# Pairing Charges and Covering Grease: A Two-Helix Binder for TsaE

The target is TsaE from a Flavobacteriales bacterium, a member of an ATPase family that helps bacteria make a modified base in tRNA. The chosen site poses a mixed chemical problem. Greasy strand residues lie among acids and bases, so a binder must cover the oily parts while giving each charge a suitable partner. Every structure and every effect described here is computed, resting on how a structure prediction model judges the interface; nothing has been measured, and whether any of these designs really binds is unknown.

Target sequence: MTRTFEATSLDELKAVARFVIENQDLSNLILLDGEMGTGKTTLVKTIMAMKGVHEVSSPTFAIVNRYDSDDGAFFHFDLYRIEEMEELYDIGFEEYLESGSPCLIEWPQILYPTLDQPFIKIAIEMIDERRIFTISLPEVN

Starting binder sequence: PSNGLTEKEKEELLEILTETYEEIEKIENKLMNALRILYKKSLRKGASKEVIDNIEGMIGILYNISLSVDRIHAKTIVAIRR

Structure prediction before any mutation:
């Protein structure tokens, strides 16, 4: 199932974040696709704020940041600088996926050859100063 | 700044676009699943590095196609809403 949002304001962005949170029981793996400057990190901050996380920083120099939310641990990955899967295995990436905690992953392209679990995909596009969010949910099993 | 469509016409076109995007995504997912199965079976059978690299390349091409479809989808939404 796929749903599309246009979200320019923070209030509109909250609707996007709410939809993701409401469907999070389908998968803890959330992949964010979008070019730089399309609002990926802003959406992550919005999701985390709604889950009660008040200190969110981009993992620009770290691959993963752990946050504590009202519902438990929450992991934010930025894979922009990752060139090989071995770099992810070295930090225990599979353990994060198996933890049961949500994993929000920016720049997820390197994962696709090995990815074999359900995931939520968020495609973010900026077209003529409009932000279009296309959210694809995994098939229900 | 307007394309001349009524609100009803915009809603009808957006519905068609959503249905079309979902069908394209289903086809992409079927092909991606087939490529992942090929990848995993090839690894288990000890295929050469060249075979594995080729399958990874095909997965990468499909991923880039998916990104292009996402961009066209977003551009069409904006065009309809203009």
């Amino acid at each position: 199932m796929t749903r599309t949002f246009e979200a320019t304001s923070l209030d509109e962005l909250k609707a996007v974040a709410r939809f993701v949170i409401e469907n999070q029981d389908l998968s803890n793996l959330i992949l964010l696709d979008g070019e730089m400057g399309t609002g990926k990190t802003t959406l992550v901050k919005t999701i985390m704020a709604m889950k009660g996380v008040h200190e969110v920083s981009s993992p620009t120099f770290a691959i993963v940041n752990r946050y504590d939310s009202d519902d438990g641990a929450f992991f934010h990955f930025d894979l922009y600088r990752i060139e090989e899967m071995e770099e992810l295995y070295d930090i225990g990436f599979e353990e994060y996926l198996e933890s049961g905690s949500p994993c929000l992953i920016e720049w997820p392209q390197i994962l696709y050859p090995t990815l074999d679990q359900p995931f939520i995909k968020i495609a973010i596009e900026m077209i003529d100063e409009r932000r279009i969010f296309t959210i694809s949910l995994p098939e229900v099993n | 700044p307007s394309n001349g469509l009524t609100e009803k016409e915009k809603e009808e076109l957006l519905e068609i676009l959503t249905e079309t995007y979902e069908e394209i995504e289903k086809i992409e997912n079927k092909l991606m699943n087939a490529l992942r199965i090929l990848y995993k079976k090839s690894l288990r059978k000890g295929a050469s590095k060249e075979v594995i690299d080729n399958i990874e390349g095909m997965i990468g091409i499909l991923y880039n196609i998916s990104l292009s479809v996402d961009r066209i989808h977003a551009k069409t939404i904006v065009a309809i809403r203009r």

## Two helices on a mixed surface

The binder is a minibinder that meets the target with two helices. In the starting model, helix 1 places Y21, E22 and E25 near the target's first strand, around T2, and R36, Y39 and K40 near the loop from P113 to D116. Helix 2 crosses the strands: Y63 meets D33, D70 pairs with K121, R71 pairs with E125, and A74, I77 and V78 cover greasy residues including I127 and I132. This is the first working design. A swap is carried forward only when its trial is predicted to improve on the working design.

## Polar contacts and the helix 2 backbone

Trial 1: introduced into the working design, K40M + S66L is predicted to produce a large loss in binding to the target. On helix 1, K40 forms a salt bridge with the target's D116; on helix 2, S66 hydrogen-bonds to K121. Methionine and leucine can do neither, which may explain the drop, though the variant has no reliable modelled pose. Neither swap is kept.

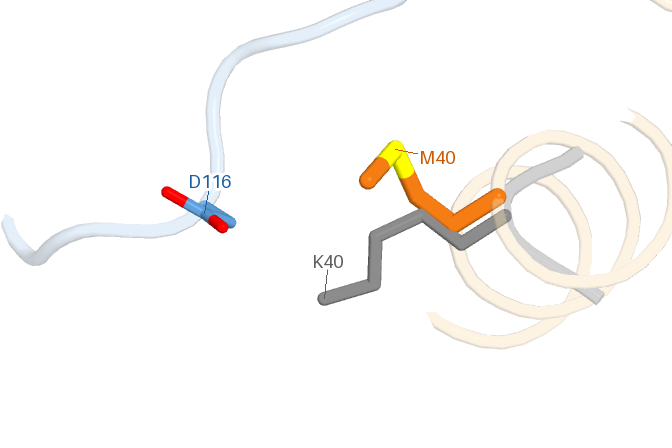
K40M laid onto the earlier design's pose, with the old side chain gray, the new one orange and the target's D116 blue. These views use one predicted model apiece and draw its polar contacts as dashes; the text counts only contacts that most of the models share.

Trial 2: the G60N variant shows strongly reduced predicted binding to the target. G60 sits on helix 2 without a steady target contact, so lost contacts cannot explain the result. The added polar side chain may instead disturb the binder itself. The working design stands.

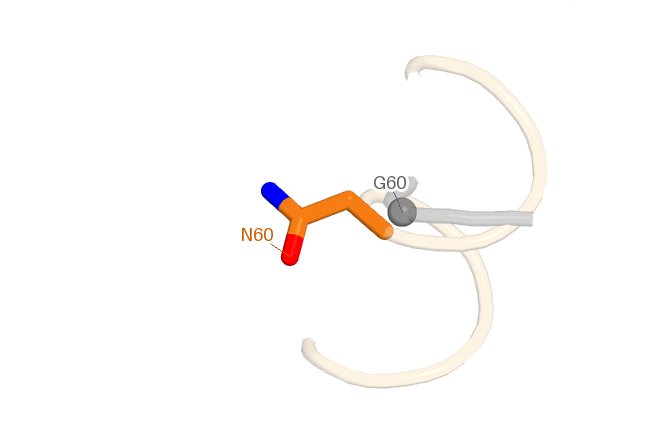
G60N on helix 2, where no target residue is close enough to be drawn.

Trial 3: computationally, the binder carrying E25A is predicted to bind unfavorably compared with the working design. From helix 1, E25 hydrogen-bonds to the target's T2 and S136. Alanine has no polar group in its side chain to replace those bonds, a likely reason for the loss, although the new pose is uncertain. E25 stays.

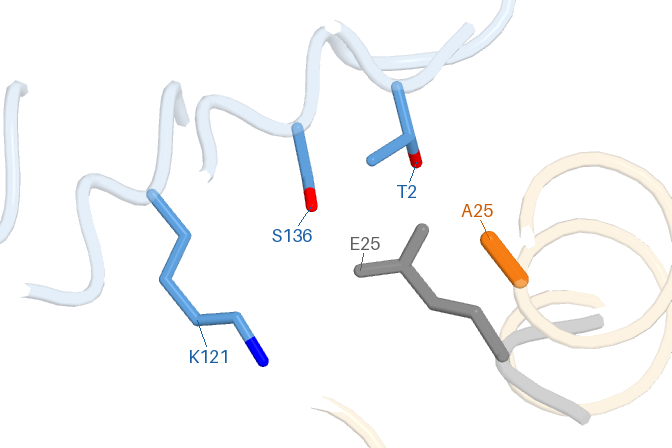
E25A beside the target's T2, K121 and S136.

Trial 4: seemingly, the predicted affinity of the Y21F + E22I + V78D variant for the target is far lower than that of the working design. On helix 1, Y21 rests against T2 and T134, while E22 hydrogen-bonds to the backbone of T2. On helix 2, V78 covers I127, R130 and I132. Aspartate puts a charge among those isoleucines, a plausible problem, but the three swaps cannot be separated and the new placement is unclear. All three are dropped.

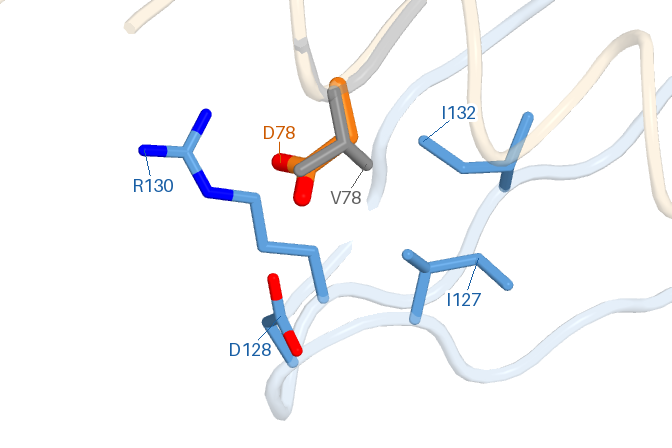
V78D laid onto the earlier design's pose, near the target's I127, D128, R130 and I132.

## Around D33, E125 and the Y112 loop

Trial 5: introduced into the working design, E25R + L67R is predicted to produce a large gain in binding to the target. On helix 2, L67 lies against D33; R67 keeps that contact and adds a salt bridge with E125. On helix 1, R25 gives up the bonds to T2 and S136 and sits near the like-charged K121. Y39 and I59 also lose some packing on the P113 loop. The new salt bridge is the likelier source of the gain, but the pair was tried together. Both swaps enter the working design.

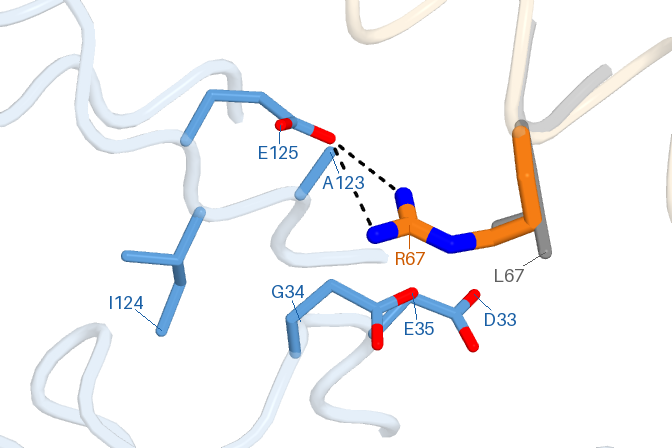
L67R near the target's D33, G34, E35 and E125.

Trial 6: the T18F + M32Q + I59L variant shows reduced predicted binding to the target. On helix 1, F18 now reaches T4 where T18 scarcely met T2, and Q32 lies on Y112, which M32 only grazed. On helix 2, L59 keeps I59's contact with P113. E22 and Y39 even gain contacts elsewhere. The visible contacts therefore do not explain the loss, and the working design is unchanged.

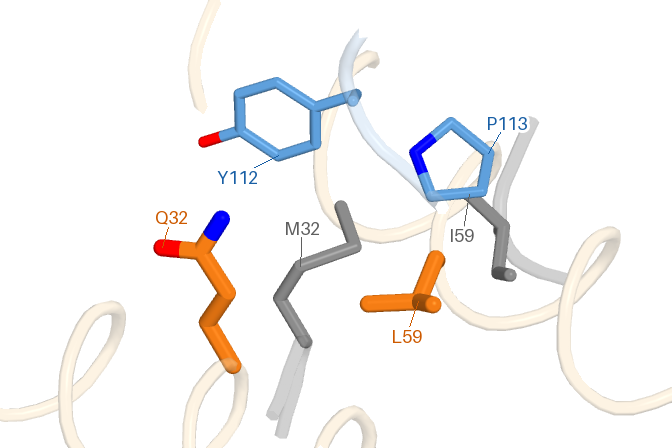
M32Q and I59L beside the target's Y112 and P113.

Trial 7: computationally, the binder carrying I59L + R67P + R71K is predicted to bind far less favorably than the working design. All three positions are on helix 2. R67 and R71 both form salt bridges with E125, and I59 covers P113. Proline cannot supply R67's charge and tends to disrupt helices, so it is a reasonable suspect, but the combination hides each swap's share and the pose is not dependable. None is retained.

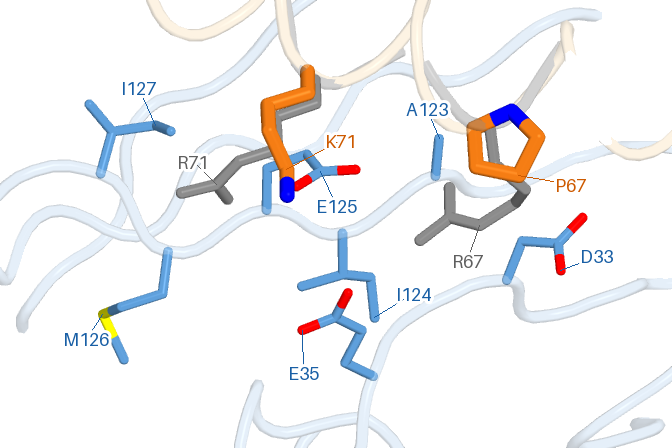
R67P and R71K near the target's D33, E35, E125 and I127.

Trial 8: seemingly, the predicted affinity of the D70Q + A74F + R82K variant for the target is much lower than that of the working design. D70, on helix 2, pairs with K121 and touches A123. A74, a turn further along, fits against E125, I127 and I132, and R82 in the end loop pairs with D128. Glutamine lacks the charge for D70's salt bridge, and phenylalanine is far bulkier than alanine; either could hurt. With no trustworthy pose, the blame stays shared, and the earlier residues remain.

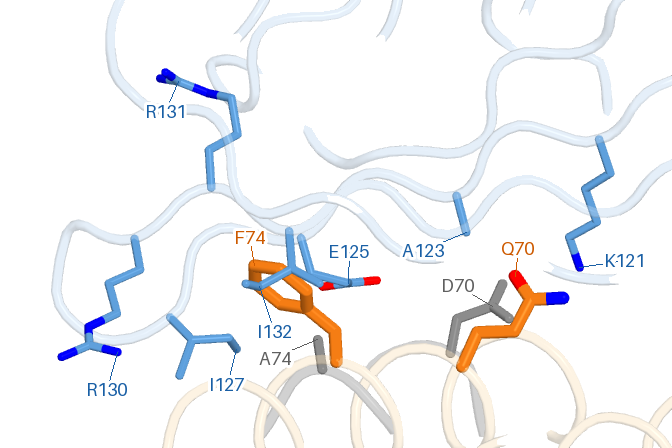
D70Q and A74F laid onto the earlier design's pose, near the target's K121, A123, E125, I127 and I132.

## The middle of both helices

Trial 9: introduced into the working design, E22R + K40Q + Y63V is predicted to produce a large loss in binding to the target. On helix 1, E22 touches M1 and hydrogen-bonds to T2's backbone, while K40 pairs with D116. On helix 2, Y63 hydrogen-bonds to D33 and covers Q109 and Y112. Valine is smaller and cannot make that bond, and glutamine cannot form K40's salt bridge, so several losses may add up. The variant's own contacts are unresolved. The working design carries on.

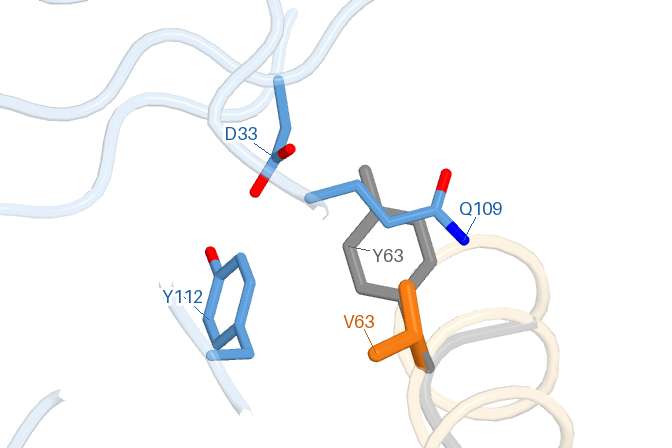
Y63V laid onto the earlier design's pose, beside the target's D33, Q109 and Y112.

Trial 10: the A74N variant shows strongly reduced predicted binding to the target. This helix 2 position faces E125, I127 and I132. Here the swap stands alone, so the predicted drop belongs to it: a larger, polar side chain probably suits the space beside two isoleucines poorly, though no firm pose shows how. A74 remains.

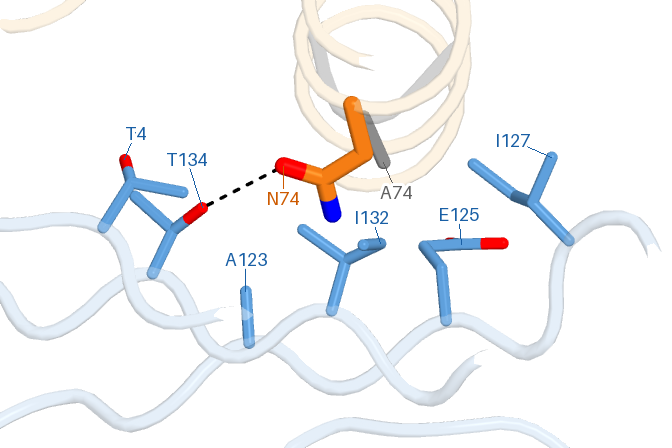
A74N near the target's E125, I127, I132 and T134.

Trial 11: computationally, the binder carrying I77W is predicted to bind favorably compared with the working design. On helix 2, I77 covers T4 and I132; W77 keeps both and adds E6. In exchange, R81 loses its salt bridge with E6, and R82 comes near the like-charged R130. The broad aromatic side chain's wider coverage probably outweighs those costs. I77W joins the working design.

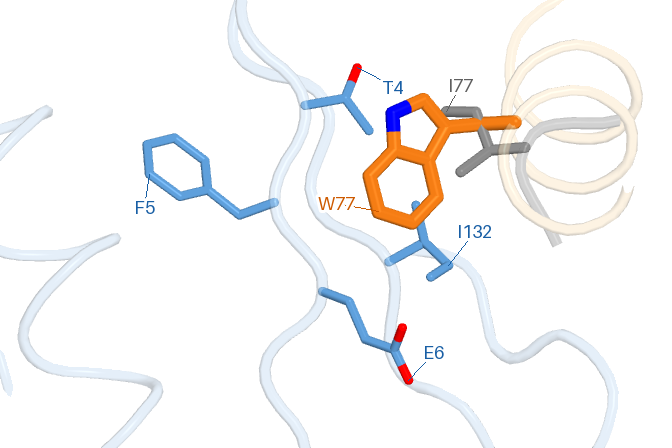
I77W beside the target's T4, F5, E6 and I132.

## The first strand and its neighbors

Trial 12: seemingly, the predicted affinity of the E22Q + D70G variant for the target is far lower than that of the working design. On helix 1, Q22 still touches T2 but loses M1 and the bond to T2's backbone. On helix 2, G70 has no side chain to pair with K121 or cover A123. R67 also trades its salt bridge with E125 for ones with D33 and E35. Losing D70's charge is a likely cost, but E22Q may contribute. Both swaps are set aside.

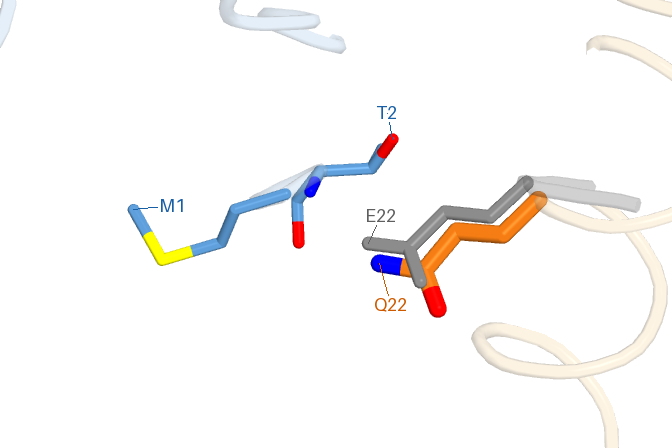
E22Q near the target's M1 and T2.

Trial 13: introduced into the working design, E22D + M32L + H73L is predicted to produce a large loss in binding to the target. On helix 1, D22 keeps its bond to T2's backbone and gains another to T2, but no longer packs there; L32 only grazes Y112. On helix 2, L73 still lies on T134 but, being nonpolar, cannot replace H73's hydrogen bond to T4. That may matter, yet these modest changes hardly account for so large a drop. The working design holds.

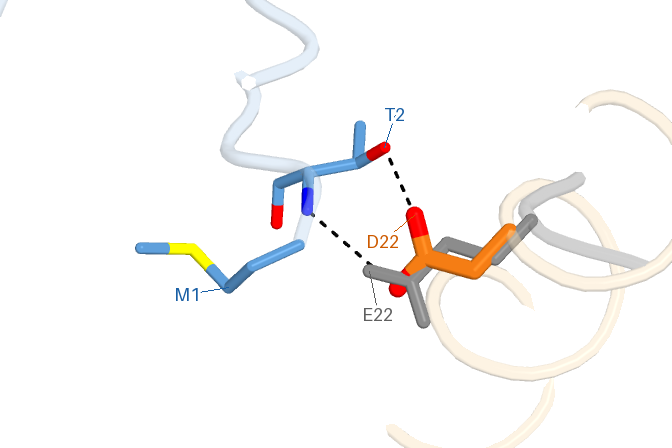
E22D beside the target's M1 and T2.

Trial 14: the T18N + H73K + W77Y variant shows reduced predicted binding to the target. N18, on helix 1, makes only slight contact with T2 and T4. On helix 2, K73 keeps the bond to T4 and adds one to T134, while Y77 holds T4 and I132 but loses E6. Tyrosine's smaller surface may be part of the reason, though the trial does not isolate it. W77 and its companions stay.

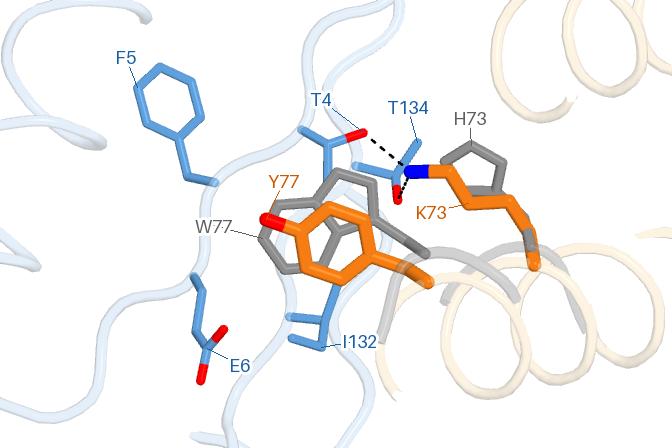
H73K and W77Y near the target's T4, E6, I132 and T134.

## From the Y112 loop to K121

Trial 15: computationally, the binder carrying R36E is predicted to bind far less favorably than the working design. From helix 1, R36 hydrogen-bonds to the backbone of Y112 and L115 and lies against P113 and L115. Glutamate reverses the charge in a neighborhood that includes the acidic D116, a probable source of trouble, although its pose is unsettled. As a lone swap, it ties the predicted loss to this position. R36 is kept.

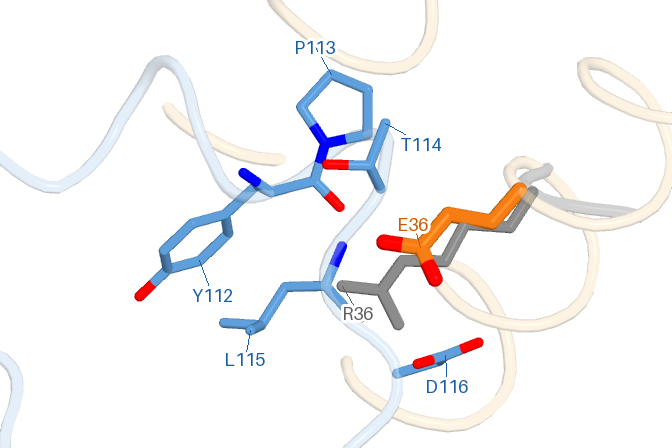
R36E laid onto the earlier design's pose, near the target's Y112, P113, L115 and D116.

Trial 16: seemingly, the predicted affinity of the E22D + Y63M variant for the target is lower than that of the working design. D22, on helix 1, keeps its bond to T2's backbone and gains another to T2. On helix 2, M63 covers Q109, Y112 and P113 but loses D33, and R67 loses both D33 and E125. Methionine cannot replace tyrosine's hydrogen bond, which may contribute. Neither swap advances.

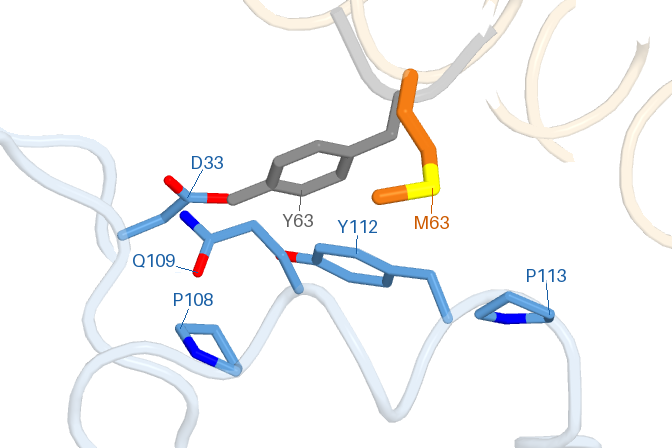
Y63M beside the target's D33, Q109, Y112 and P113.

Trial 17: introduced into the working design, R25E + E56L + S66Q is predicted to produce a gain in binding to the target. On helix 1, E25 regains its bonds to T2 and S136 and now pairs with K121, where R25 faced a like charge. On helix 2, L56 covers P113, which E56 did not steadily touch, while Q66 has no steady contact. Replacing repulsion with attraction at K121 is a plausible main reason, but the swaps were not separated. All three are carried forward.

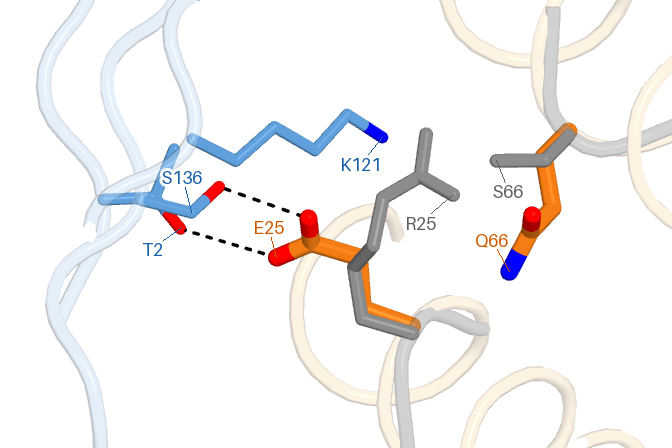
R25E and S66Q near the target's T2, K121 and S136.

## The design that emerges

The last working design is the best overall, and its predicted binding is far better than the start's. It differs by E56L + S66Q + L67R + I77W; position 25 is glutamate again.

Final binder sequence: PSNGLTEKEKEELLEILTETYEEIEKIENKLMNALRILYKKSLRKGASKEVIDNILGMIGILYNIQRSVDRIHAKTWVAIRR

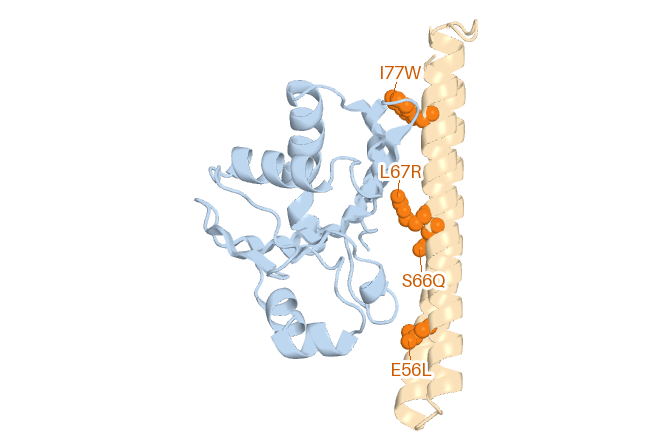
The whole final complex, with the target pale blue, the binder pale orange and the side chains that differ from the start shown as orange spheres.

## What this target wants from a binder

The predictions favor opposite charges placed precisely. On helix 1, position 25 wants an acid near T2, S136 and K121: alanine alone is predicted to weaken binding, and glutamate's return comes with a gain. Position 36 wants arginine for the Y112–L115 loop, since glutamate alone is strongly disfavored. On helix 2, arginine at 67 suits D33 and E125; it arrived alongside another swap, but stayed when that one was reversed.

The greasy strands want a close fit. Tryptophan at 77 is favored over isoleucine in a direct comparison, whereas position 74 should stay small and nonpolar: asparagine alone is strongly disfavored, and phenylalanine fails in a combination. Leucine at 56 looks useful against P113, though its own share is unknown. G60 is best left alone, even though the contacts do not say why.

Other lessons are less certain because the swaps came in groups. E22, K40, Y63, D70 and R71 all make polar contacts, and every combination replacing any of them is predicted to do worse. Keeping them is the cautious choice. What to avoid is removing a charge from its partner, setting like charges face to face, or putting polar groups against the isoleucines. Extra contacts alone are no guarantee, as the trial with F18 and Q32 shows.